User: What is the target, and how does the starting design sit on it?

Advisor: The target is the bacterial FeMo cofactor biosynthesis protein NifB, possibly just one domain of it, and the binder is a nanobody. Every structure and binding effect described here is computed, not measured.

Target sequence: MKVAFATQDLRRVDAHFGWAKNIAIYDVAPSGHVFLKAVEFEGDLKEDGDDDKLAPKIEAIKDCAILYVAAIGGAGAARVVANNIHPIKVNKPENILALLEKLERVLKGTPPPWLRKALAKDQRRTFEFDE

Starting nanobody: QVQLQESGGGLVQAGGSLRLSCAASGSFTSIYQRGWYRQAPGKQRELLASIFFGRYIYYADSVKDRFTISRDNAKNTVYLQINSLKPEDTAVYYCNSGFRLRSGNYYGYWGQGTQVTVSS

Numbering runs sequentially along each chain, not by an antibody scheme. The nanobody's CDR3 and framework lie along the target's stretch from Ser31 to Glu40, mostly a strand, and form backbone hydrogen bonds with it. CDR1 meets the target's Leu10, Tyr26 and Phe35, while CDR2 reaches its Arg11 and the helical Leu97 and Glu101.

User: In CDR2, Tyr58 rests against the target's Leu97 and Glu101. What does Tyr58 to Phe do?

Advisor: It is predicted to be harmless, and the parent sequence stays. Phe keeps the Glu101 contact but not Leu97, so the tyrosine hydroxyl seems to add little.

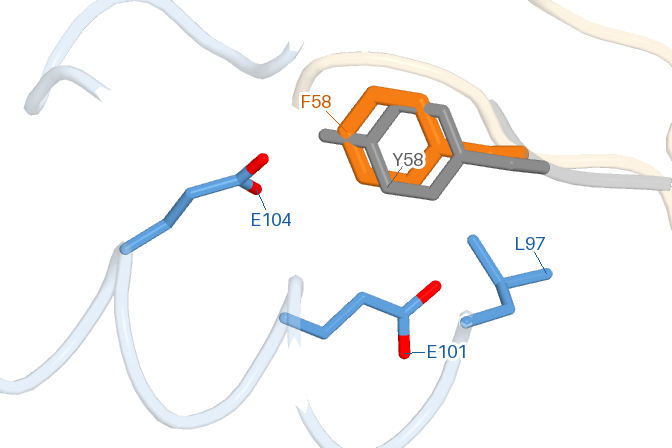
Tyr58 to Phe near the target's Leu97, Glu101 and Glu104, with the old side chain gray, the new one orange and target residues blue. Here and below, any dashes link polar atoms that lie close in one sampled model; only those that persist from model to model count as bonds in the text.

User: And Tyr58 to His, beside the same two residues?

Advisor: That is expected to help, and it becomes the parent sequence. His keeps both contacts and adds a hydrogen bond to the target's Glu101. The smaller ring probably places a donor where the carboxylate can reach it.

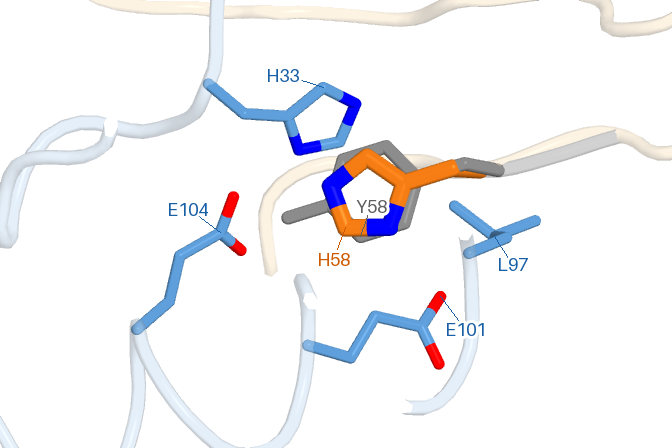
Tyr58 to His with the target's His33, Leu97, Glu101 and Glu104.

User: What about Gln33 to Arg in CDR1 with Arg100 to Phe in CDR3? Gln33 touches the target's Phe35, and Arg100 forms a salt bridge with its Glu40.

Advisor: The calculation strongly disfavors the pair, which is dropped. No reliable binding pose emerges. Losing the salt bridge is a plausible cause, though Arg33 could also contribute.

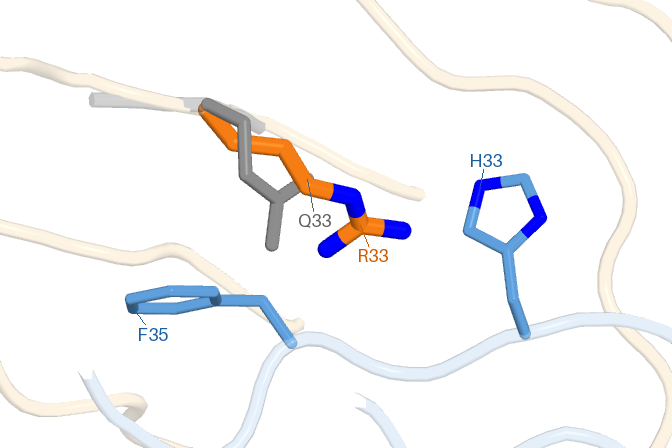
Gln33 to Arg, overlaid on the parent's pose, with the target's His33 and Phe35.

User: Tyr56 in CDR2 lies against the target's Arg11. How does Tyr56 to Trp fare?

Advisor: No real change is predicted, so Tyr stays. Trp also lies against Arg11, suggesting that either aromatic face suits the arginine.

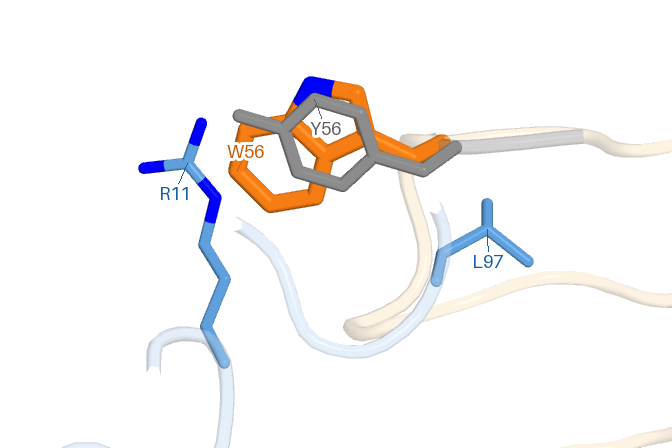
Tyr56 to Trp with the target's Arg11 and Leu97.

User: Suppose His58 to Tyr comes with Gly98 to Ala. His58 touches the target's Leu97 and bonds to its Glu101, while Gly98 in CDR3 grazes its Phe35.

Advisor: This is expected to hurt and is not kept. Tyr58 hydrogen-bonds to the target's Glu104 instead of Glu101, and Ala98 settles against Phe35. The earlier preference for His could explain the loss, leaving Ala's own effect unclear.

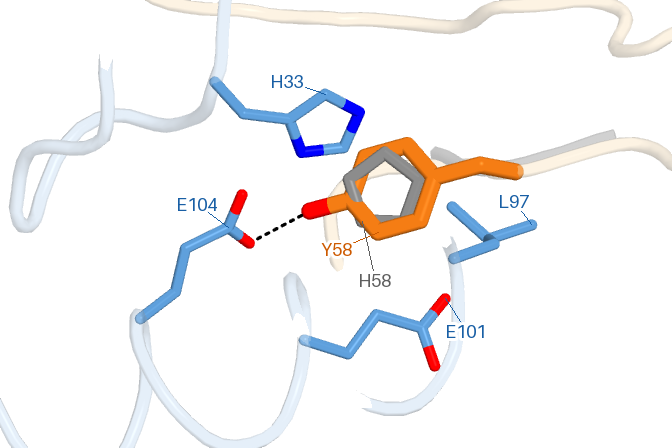
His58 to Tyr with the target's His33, Leu97, Glu101 and Glu104.

User: What of Tyr107 to Trp with Gly108 to Leu in CDR3? Tyr107 brushes the target's Phe35, Leu36 and Lys37, and Gly108 pairs backbones with Leu36.

Advisor: The variant is predicted to be very harmful and is discarded. The model cannot place it with confidence. A side chain at 108 may crowd the backbone pairing, but Trp107 is not cleared of blame.

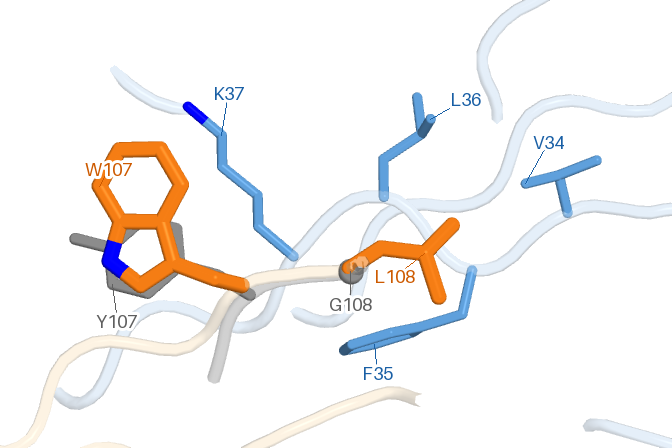
Gly108 to Leu and Tyr107 to Trp, overlaid on the parent's pose, with the target's Val34 through Lys37.

User: And Arg34 to Met with Tyr106 to His? Arg34 in CDR1 has no lasting target contact. Tyr106 in CDR3 touches the target's Leu10, Phe35 and Ala38, pairing backbones with Ala38.

Advisor: The calculation favors this, and both replacements enter the parent sequence. His106 keeps the same contacts and Met34 gains none, so the contacts neither explain the gain nor show which is responsible.

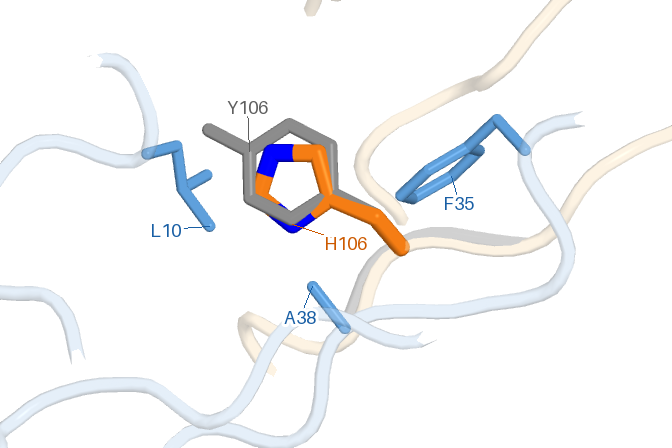
Tyr106 to His with the target's Leu10, Phe35 and Ala38.

User: How about Gly104 to Glu with Gly108 to Tyr? Gly104 in CDR3 skims the target's Glu40, and Gly108 pairs with its Leu36.

Advisor: They are expected to hurt badly and are left out. No dependable pose is found. Glu104 might repel the target's Glu40, and a bulky residue at 108 might again obstruct the strand, but the two effects cannot be separated.

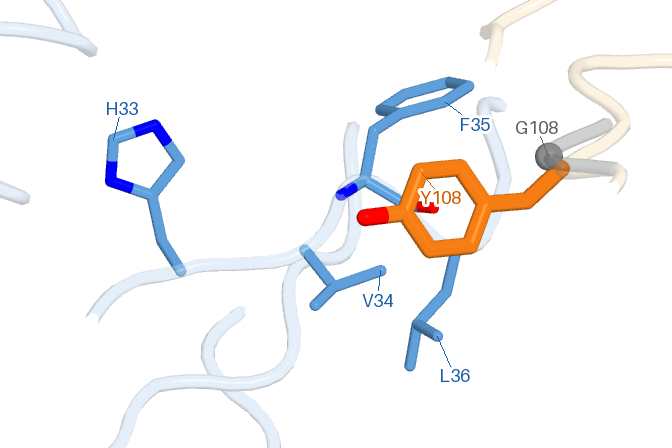
Gly108 to Tyr, overlaid on the parent's pose, with the target's His33 through Leu36.

User: Tyr107 now leans on the target's Lys37. What does Tyr107 to Glu do?

Advisor: The calculation is indifferent, and Tyr remains. Glu only brushes the target's Phe35, Leu36 and Lys37, forming no salt bridge. The ring here appears dispensable.

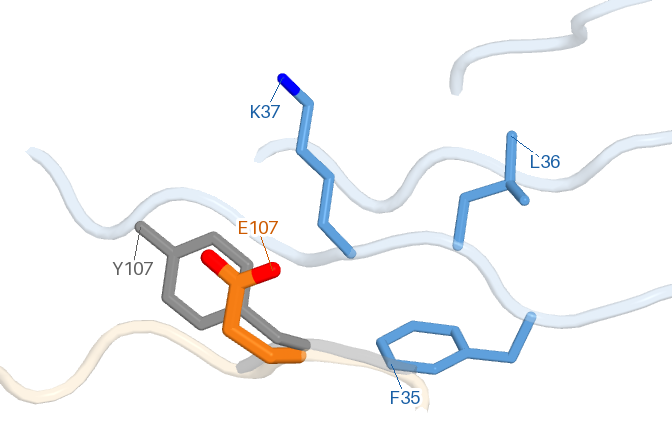
Tyr107 to Glu with the target's Phe35, Leu36 and Lys37.

User: Ile57 in CDR2 has no consistent target contact. What about Ile57 to Thr?

Advisor: It is predicted to be neutral and is not adopted. Thr grazes the target's Leu97, and the binder's Phe52 loses touch with the target's Tyr26. Position 57 is probably peripheral.

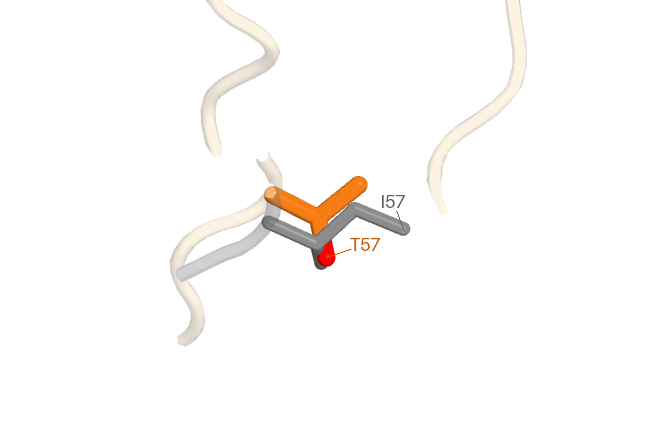
Ile57 to Thr, with no target residue close enough to draw.

User: What happens with Phe99 to Val and His106 to Trp? Phe99 in CDR3 makes no stable target contact, while His106 sits against the target's Leu10, Phe35 and Ala38.

Advisor: The pair is predicted to be helpful and joins the parent sequence. Trp106 keeps those contacts and the backbone pairing, and also touches and hydrogen-bonds to the target's Glu40. The binder's Asn105 gains a backbone bond to Glu40, while its Phe52 and Phe53 lose the target's Tyr26 and Arg11, respectively. The indole's reach and NH donor are a plausible explanation, though Val99, still without contacts, could act indirectly.

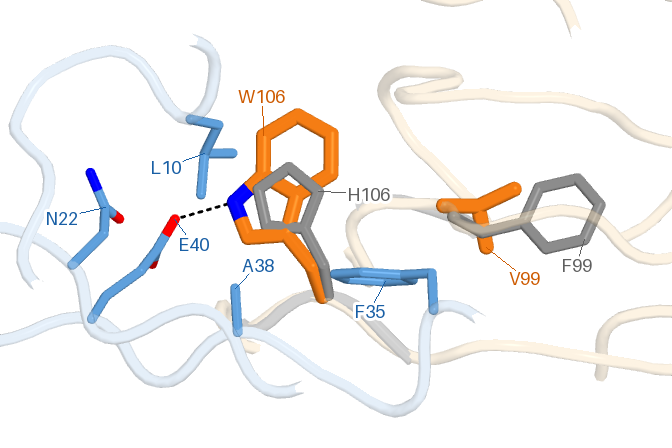
His106 to Trp and Phe99 to Val with the target's Leu10, Asn22, Phe35, Ala38 and Glu40.

User: And Asn96 to Tyr with Gly98 to Asp in CDR3? Both lightly touch the target's Phe35, and Asn96 also its Val34.

Advisor: These are heavily disfavored by the calculation, so the parent sequence stands. The pose becomes uncertain. Added bulk or a charge beside this hydrophobic patch could be responsible.

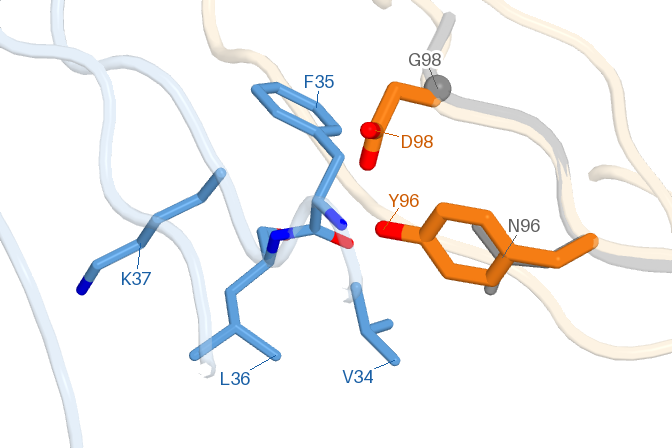
Asn96 to Tyr and Gly98 to Asp, overlaid on the parent's pose, with the target's Val34 through Lys37.

User: What about Asn105 to Asp with Trp106 to Tyr? Asn105 touches the target's Val39, and both residues hydrogen-bond to its Glu40.

Advisor: The combination is expected to hurt and is not carried forward. Tyr106 keeps the target's Leu10, Phe35 and Ala38 but loses Glu40. Asp105 keeps Val39 and its bond to Glu40's backbone, but its own backbone bond to Glu40 disappears. The binder's His58 also loses a contact with the target's His33. Fewer bonds to Glu40 and a nearby negative charge may both matter.

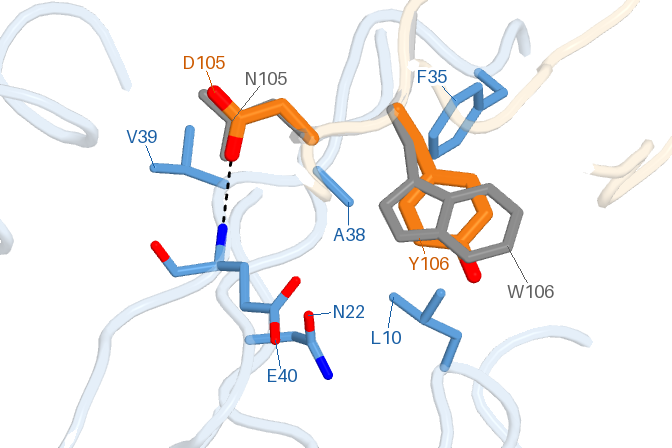
Trp106 to Tyr and Asn105 to Asp with the target's Leu10, Phe35, Ala38, Val39 and Glu40.

User: Arg100 still forms its salt bridge with the target's Glu40. What does Arg100 to Ile do alone?

Advisor: It is predicted to be very harmful, and Arg stays. No convincing pose remains. Ile cannot pair with a carboxylate, which suggests the salt bridge anchors CDR3.

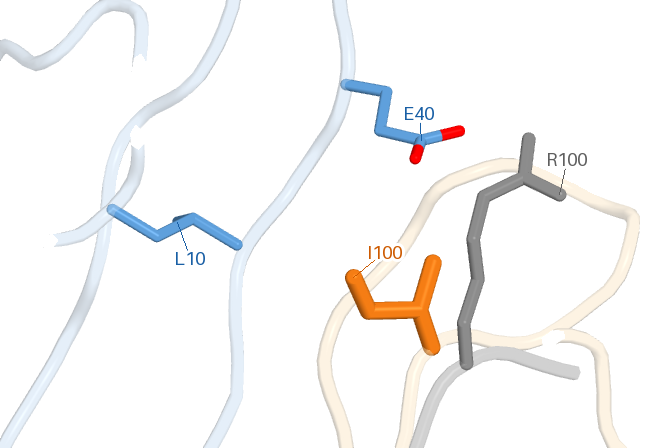
Arg100 to Ile, overlaid on the parent's pose, with the target's Leu10 and Glu40.

User: And Arg100 to Glu, facing that same Glu40?

Advisor: The calculation strongly disfavors it too, and it is dropped. The binder again has no trustworthy placement. Like charges may repel, but the Ile result suggests that losing Arg is enough.

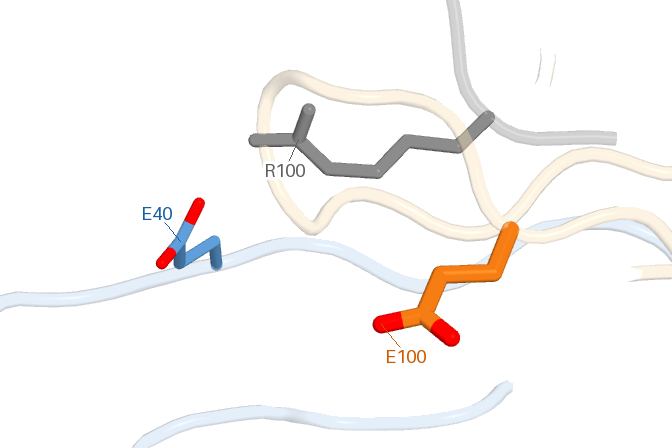
Arg100 to Glu with the target's Glu40.

User: How about Phe53 to Gly with Gly98 to Ser? Phe53 in CDR2 now rests on the target's Leu10, and Gly98 grazes its Phe35.

Advisor: This is expected to hurt greatly and is not kept. The model settles on no clear pose. Removing the ring may uncover Leu10 and loosen CDR2, though Ser98 could share the blame.

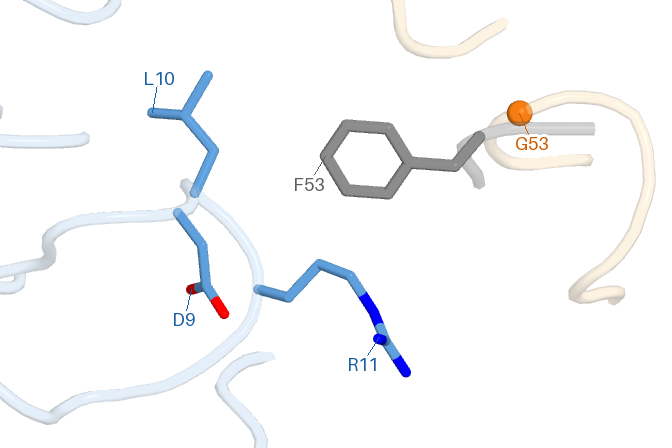
Phe53 to Gly with the target's Asp9, Leu10 and Arg11.

User: Tyr32 in CDR1 touches the target's Leu10, Tyr26 and Phe35, hydrogen-bonding to Tyr26 and the backbone of Leu10. What does Tyr32 to Trp do?

Advisor: It is predicted to be very harmful, so Tyr stays. Trp still touches Leu10 and Phe35 but loses Tyr26 and both hydrogen bonds. The binder's Gln33 and Leu47 also lose the target's Phe35 and Gly32, respectively. The site probably needs tyrosine's hydroxyl and narrower ring.

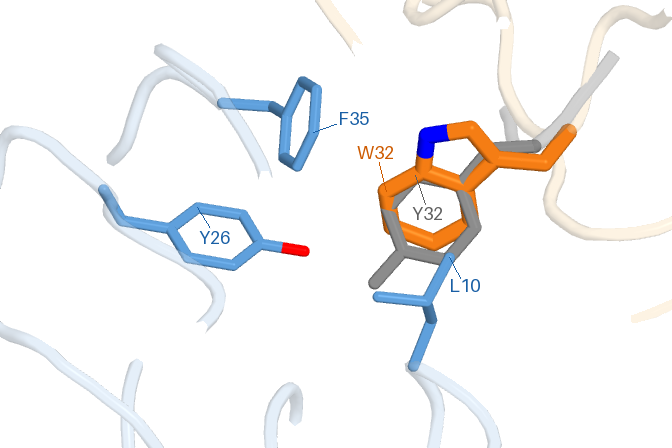
Tyr32 to Trp with the target's Leu10, Tyr26 and Phe35.

User: Which design is best overall?

Advisor: The one carrying Arg34 to Met, Tyr58 to His, Phe99 to Val and Tyr106 to Trp. The calculation favors it by a wide margin over the start and models its interface confidently.

Final nanobody: QVQLQESGGGLVQAGGSLRLSCAASGSFTSIYQMGWYRQAPGKQRELLASIFFGRYIHYADSVKDRFTISRDNAKNTVYLQINSLKPEDTAVYYCNSGVRLRSGNWYGYWGQGTQVTVSS

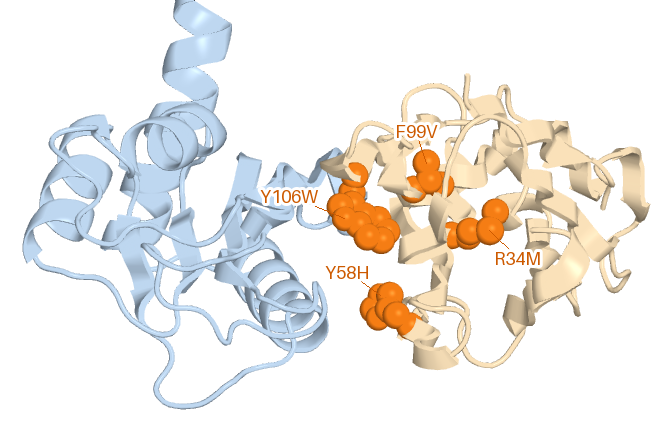
The final complex, with the target pale blue, the binder pale orange and side chains that differ from the start as orange spheres.

User: What does this target want from a binder?

Advisor: The predictions favor backbone pairing along the target's Ser31 to Glu40, with specific side chains around it. On the binder, Tyr32 supplies a ring and hydroxyl for the target's Leu10 and Tyr26, Arg100 a positive charge for its Glu40, and His58 a compact donor for its Glu101. Trp106, favored together with Val99, covers the target's Leu10 and Phe35 while reaching Glu40. Binder positions 56, 57 and 107 tolerate the single replacements tried.

The predictions argue most clearly against replacing the binder's Arg100 or enlarging its Tyr32. They also caution against replacing its Gly98 or Gly108, stripping Phe53, or placing acidic residues near the target's Glu40, although much of that evidence comes from paired replacements.